A methionine at the very start of the target chain lay at the edge of a hydrophobic pocket, where strands met helices, and the starting binder ran its third helix right past it. The target was Rpo11, a subunit of DNA-directed RNA polymerase from Nitrososphaerota, and the binder was a 70-residue minibinder. Nothing was measured in a lab: the structures were predicted, and each effect was judged from those models.

Target sequence: MEVQLGDLTKKEANLTILGGDIGVMYIIQDEILKSSSTQFAGVIARHPLTDELYMRVVSNNPLKDIIKATNTVIEGAAELKKLLVSKIKVK

Starting binder sequence: SPELTEEEAYATLYNLARSNPEDSARVIALFDGIDDLEYMKEIVSKYADEYEEFVDKIEKEAKKKGIPVN

Computed backbone of the complex, before any changes:
Amino acid sequence: MEVQLGDLTKKEANLTILGGDIGVMYIIQDEILKSSSTQFAGVIARHPLTDELYMRVVSNNPLKDIIKATNTVIEGAAELKKLLVSKIKVK
Amino acid sequence: SPELTEEEAYATLYNLARSNPEDSARVIALFDGIDDLEYMKEIVSKYADEYEEFVDKIEKEAKKKGIPVN
Repeated sequence: MEVQLGDLTKKEANLTILGGDIGVMYIIQDEILKSSSTQFAGVIARHPLTDELYMRVVSNNPLKDIIKATNTVIEGAAELKKLLVSKIKVK
Repeated sequence: SPELTEEEAYATLYNLARSNPEDSARVIALFDGIDDLEYMKEIVSKYADEYEEFVDKIEKEAKKKGIPVN
């Protein structure tokens, strides 16, 4: 996975993501949108035949918000993994 | 019962895991809708690795450009 920082202001971040999974990015987008201070968060596939994704976030501190949301999603994935391991062992 | 796509199953299970822990019965019921729990564990691990890589790449790019993220 590669990440390129595009146009960046105090209130807006634009990222290009190469070799990423759009399903992964949608979960991060949904987490960013849980904050009422988020004005915009969106992810699209730029080209249907490439692994190029585009993310745009508008907030008071968009890069910090992306990182914070992603760290929260990492914690959620860890909890989900624990639940799956517990379910497999009981069976 | 309806089969979940890989992405739908992950998103549903993730959202329940972030909700109230007393809802664990709902999470367990959704596991019965997944044909291969070991495969789902592999998907969760793959997604976790991609999340960590994404943070690492953002932080490295921000550091290269002198942009604070704290």

That methionine was the target's M1. The binder's third helix continued along the target's helices toward I88, with the first two helices contributing from the side. Each new design carried two binder mutations and was compared with the running best, initially the starting binder.

The first design combined Y14H and E50I. Y14, in the first helix, had touched the target's I27, V73 and G76, while E50, in the third, lay against target V24 and hydrogen-bonded to the backbone of D21. Predicted binding was essentially unchanged, and the starting binder stayed. The histidine kept only I27 and the isoleucine only V24. Removing an acid from beside the acidic D21 may have offset the lost contacts.

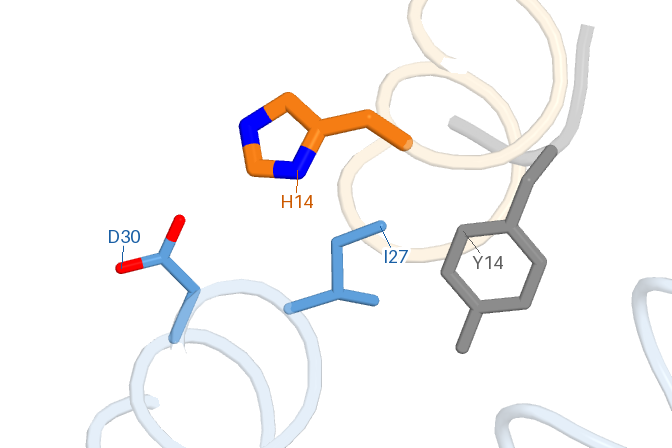
Y14H near target I27 and D30, with the old binder laid onto the new pose, the old side chain gray, the new one orange and target residues blue. The close-ups each come from a single predicted structure, whose polar contacts are dashed; only those that persist from model to model count as bonds in the text.

Next came I28E, in the second helix, and Y47T, in the third. The old side chains had rested against target K87 and V24, respectively. This pair was also predicted to leave binding about where it was, and was not kept. The glutamate made a salt bridge with K87, while the threonine only grazed V24. Either the effects cancelled or neither mattered much.

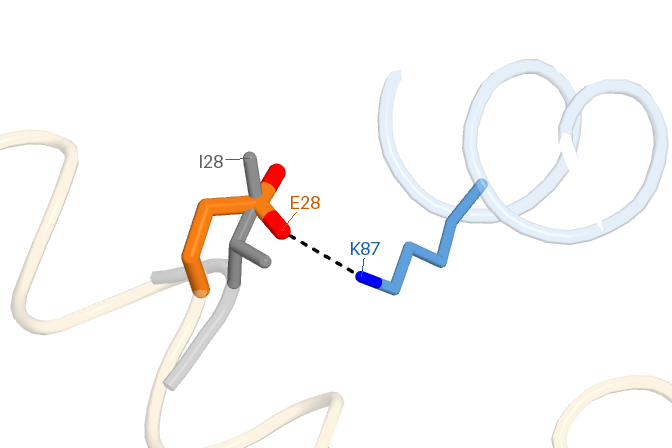
I28E beside target K87.

A11L enlarged a first-helix residue that just brushed target I27, and E52D shortened a third-helix residue lying against target I74. Together they were predicted to diminish binding. The leucine settled against I27, but the aspartate nearly lost I74. The shorter reach could have been the cost, or position 11 may have had little room for anything beyond alanine.

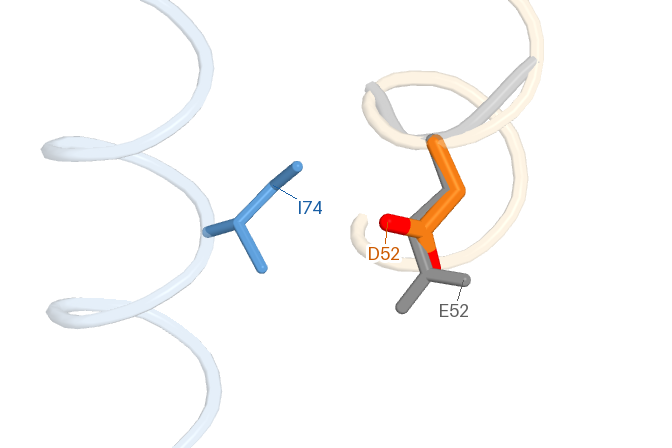
E52D beside target I74.

A11E changed the same alanine near target I27, alongside E59H, where the third-helix glutamate had skimmed target I67. Again the prediction was diminished binding. The histidine met I67 more fully, but the new glutamate found no lasting partner, and binder S45 lost its hydrogen bond to target K81. Both replacements of A11 had now accompanied a decline, consistent with a preference for a small residue, though neither was tested alone.

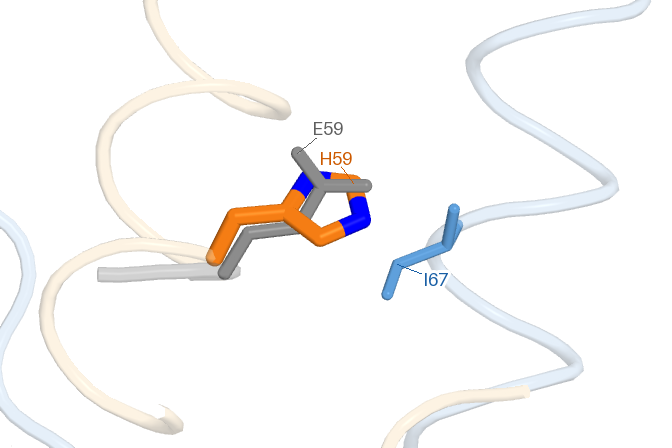
E59H beside target I67.

Y47N and E61R replaced third-helix residues that had lain against target V24 and L5. This design was predicted to diminish binding sharply. Its placement on the target was too uncertain for contacts to be read. Both new side chains were poor chemical matches for those hydrophobic partners, but that explanation remained a guess.

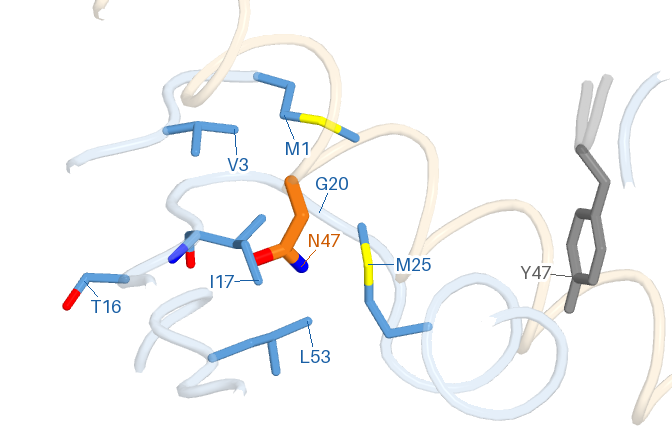
Y47N, with the variant laid onto the earlier design's pose and target M1, V3, T16, I17, G20, M25 and L53 drawn.

In the first helix, L13I altered a leucine touching target L80, and R18L an arginine that only grazed target T72 and G76. Binding was predicted to diminish. The new leucine reached G76, but the isoleucine held no steady contact, and binder Y10 also came away from L80. Leaving that target leucine less covered may have outweighed the gains.

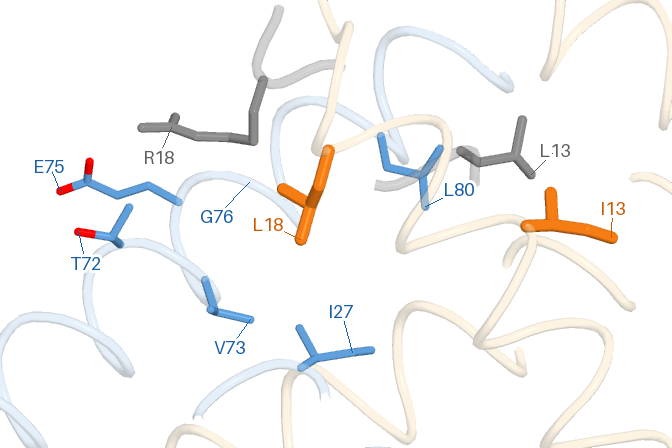
R18L and L13I, with target I27, T72, V73, E75, G76 and L80.

F54Y added a hydroxyl to the third-helix ring that filled the target's pocket of M1, V3, L15, I17, M25, I28, M55 and I66. It came with V69I, at a loop residue resting on target L63 and I67. The pair was predicted to diminish binding. The binder adopted a different pose, with neither new residue in steady contact. A hydroxyl is costly to bury without a hydrogen-bond partner, so the pocket may have excluded it.

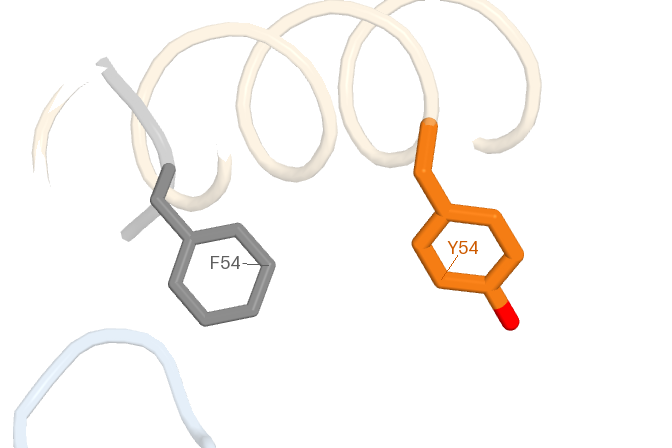
F54Y, with the old binder laid onto the new pose and no target residue near enough to draw.

Another design paired M40G with Y47D, at third-helix positions that had covered target L84 and V24. A large loss of binding was predicted. Both contacts dwindled, and binder Y10 lost target I27 and L80. Glycine offers no side chain and tends to loosen a helix, while the aspartate put negative charge near target D21. Either could have hurt, although the tolerated threonine suggested that losing the ring at 47 was not the whole explanation.

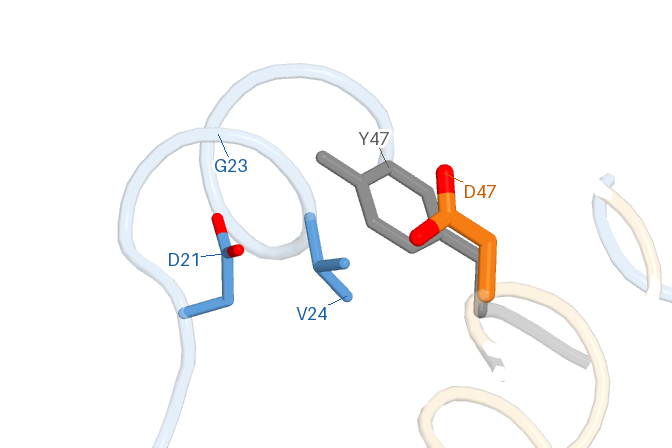
Y47D near target D21, G23 and V24.

F31L and F54V removed two aromatic rings, one from the second helix against target L83, L84 and K87, the other from the pocket. The model predicted diminished binding. The pose shifted, the leucine lost steady contact, and the valine reached only target M1, I28 and T70. Hydrophobic character alone was apparently not enough, and valine was probably too short to fill the pocket.

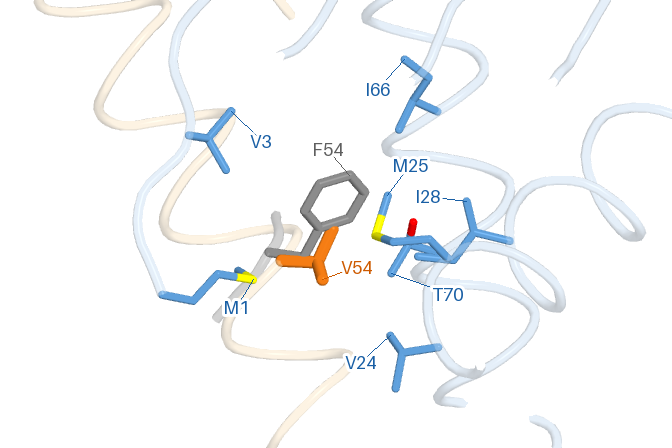
F54V among target M1, V3, V24, M25, I28, I66 and T70.

L37I changed a third-helix contact with target K87 and I88, while K57N replaced a lysine that touched target V3 and formed a salt bridge with E2. No real change in binding was predicted, so the starting binder remained the running best. The isoleucine merely brushed target L84. The asparagine kept V3 and hydrogen-bonded to the backbone of M1, perhaps compensating for the lost bridge.

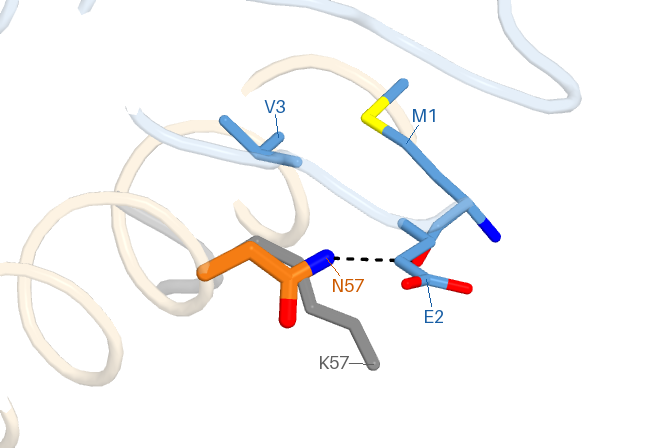
K57N near target M1, E2 and V3.

F54K put a charge in place of the pocket-filling ring, and N70Q lengthened the binder's terminal residue, which had grazed target K64. These mutations were predicted to diminish binding. The binder took another pose, and neither side chain held on to the target. The cost of burying a lysine among hydrophobic residues was the likelier cause.

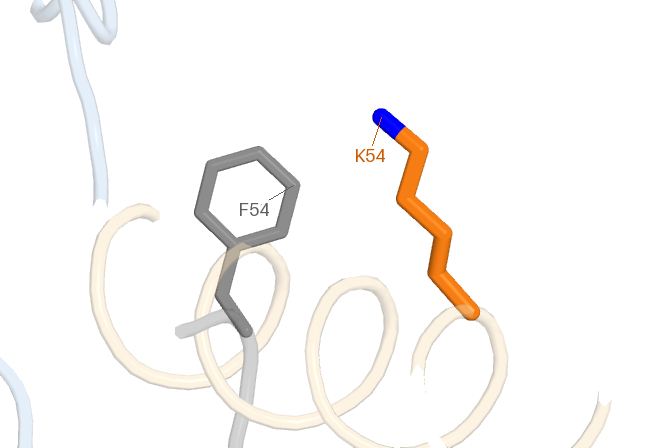
F54K, with the old binder laid onto the new pose and no target residue close enough to show.

F54Y was then paired with E7N, changing the pocket residue along with a first-helix glutamate that touched target G23. Predicted binding fell. Once more the pose differed and the tyrosine had no stable contact, while the asparagine ended up skimming target K87. Seeing this with two different companion mutations strengthened the case against the hydroxyl.

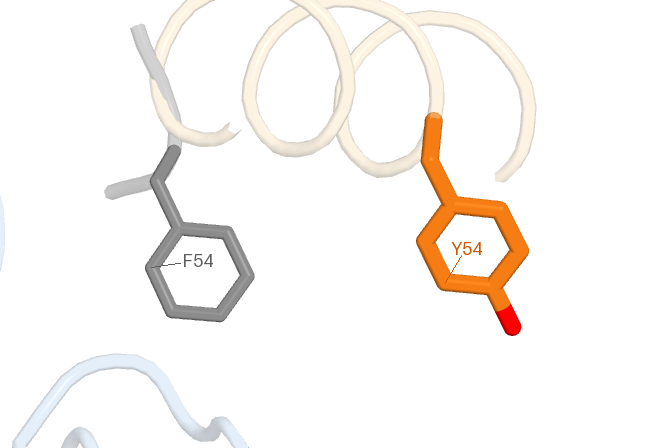
F54Y, with the old binder laid onto the new pose and no target residue within drawing range.

R18L returned with E61V, replacing the arginine at the fringe of target T72 and G76 and the glutamate against target L5. The combination was predicted to diminish binding. The valine retained L5 and the leucine met target I27 and G76, but binder Y10 and L13 both lost target L80. Those same losses had accompanied R18L before, suggesting that it pulled the first helix into a less favorable position.

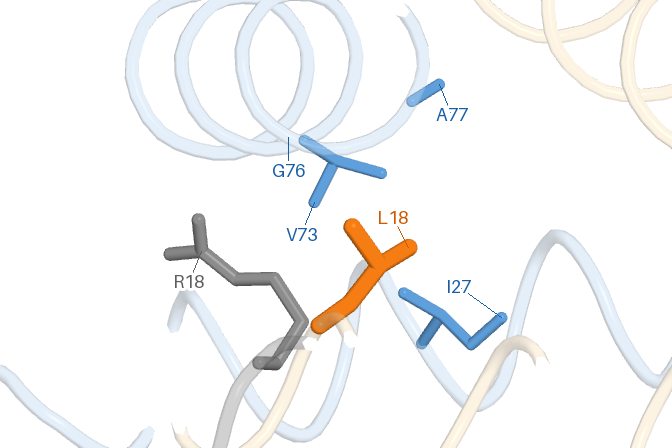
R18L with target I27, V73, G76 and A77, the old binder laid onto the new pose.

L37I, at the leucine beside target K87 and I88, was next combined with Y51F. Y51 had spread from the third helix across target V24, I27, I28, V73, I74 and A77. Binding was predicted to hold roughly steady, and the design was not adopted. The isoleucine moved to target L84, and the phenylalanine kept all the tyrosine's partners. The ring, rather than its hydroxyl, seemed to do the work.

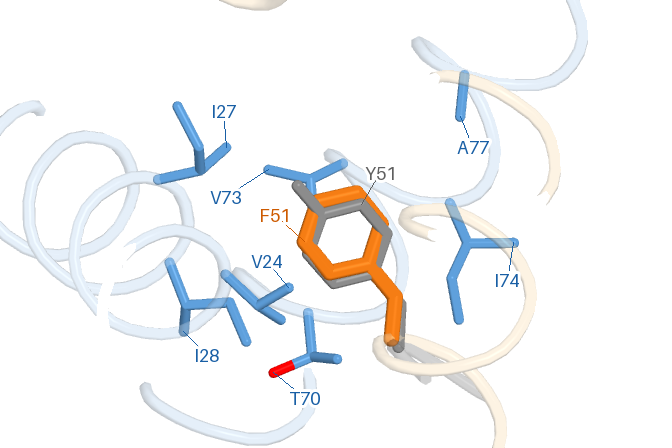
Y51F against target V24, I27, I28, T70, V73, I74 and A77.

K46R and E61L changed third-helix residues that had made a salt bridge with target D21 and touched target L5, respectively. They were predicted to boost binding, and this design became the running best. The arginine only grazed D21, but the leucine covered both V3 and L5, and binder E50 gained contact with target M1, G20 and D21. Leucine plausibly suited the hydrophobic strand, being longer than valine and free of the charge on glutamate or arginine, though K46R may have contributed too.

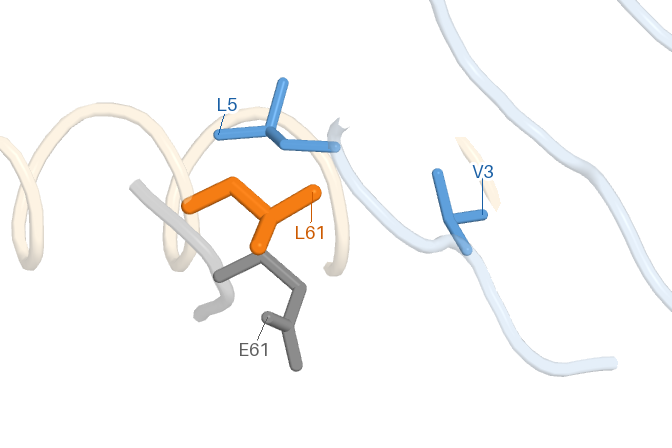
E61L against target V3 and L5.

On that background, M40F and S45E replaced the third-helix methionine against target L84 and the serine hydrogen-bonded to target K81. The pair was predicted to boost binding further and became the running best. The phenylalanine kept L84, while the glutamate lay along K81 and formed a salt bridge with it. A broader hydrophobic surface and a complementary charge could each have helped, and their effects were not separated.

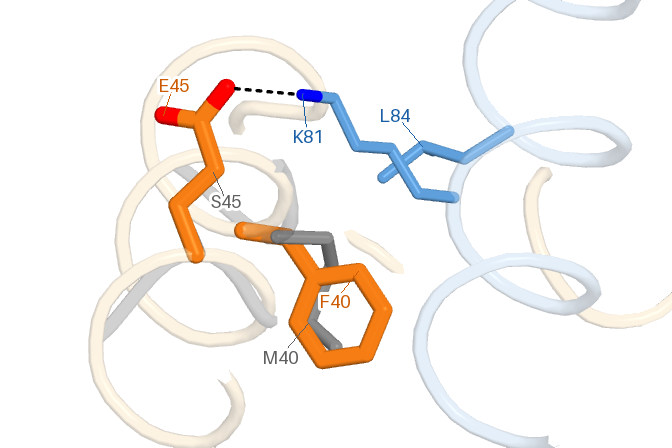
S45E and M40F with target K81 and L84.

F31L was then tried with A62I. In the running best, F31 touched target L80, L83, L84 and K87, and the third-helix A62 just brushed target L63. Diminished binding was predicted, and neither mutation was kept. The isoleucine met L63 more fully, but the leucine lost L80, and binder I58 lost target I66. Leucine may have been too small at 31, as the earlier F31L design hinted, or the added bulk at 62 may have disturbed the helix's fit.

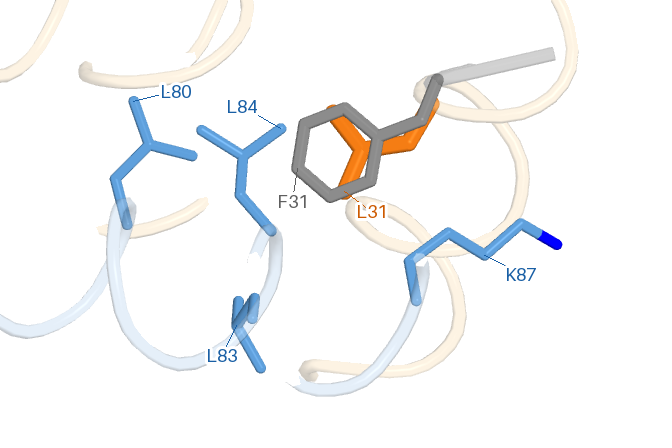
F31L with target L80, L83, L84 and K87.

The best design overall carried M40F, S45E, K46R and E61L. It had a confidently modelled interface and was predicted to bind far better than the starting binder.

Final binder sequence: SPELTEEEAYATLYNLARSNPEDSARVIALFDGIDDLEYFKEIVERYADEYEEFVDKIEKLAKKKGIPVN

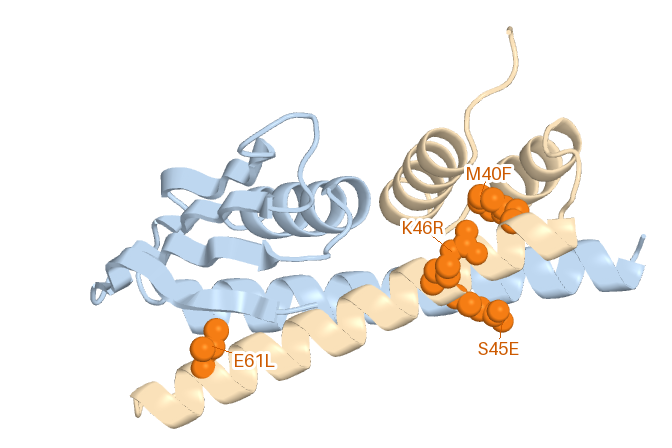
The final complex, with the target pale blue, the binder pale orange and side chains that differ from the start as orange spheres.

Taken together, the predictions favored a long hydrophobic face on the binder's third helix. Its anchor was F54 in the pocket beside target M1, since every design with a smaller, hydroxyl-bearing or charged residue there changed pose and ranked lower. Position 51 lay over target V24, I27 and I74 and accepted either tyrosine or phenylalanine. Farther along, the models favored leucine at 61 against target V3 and L5, phenylalanine at 40 against target L84, and glutamate at 45 opposite target K81. From the other helices, they favored keeping F31 against target L80, L83 and L84, and Y10 and L13 on L80.

Designs with a larger residue at 11, leucine at 18 or 31, glycine at 40, asparagine or aspartate at 47, or arginine at 61 were disfavored. Because the mutations came in pairs, these individual preferences remained inferences. Broadly, the predictions favored hydrophobic side chains large enough to cover the target's nonpolar patches, with charges kept out of the pocket and matched to partners at the rim.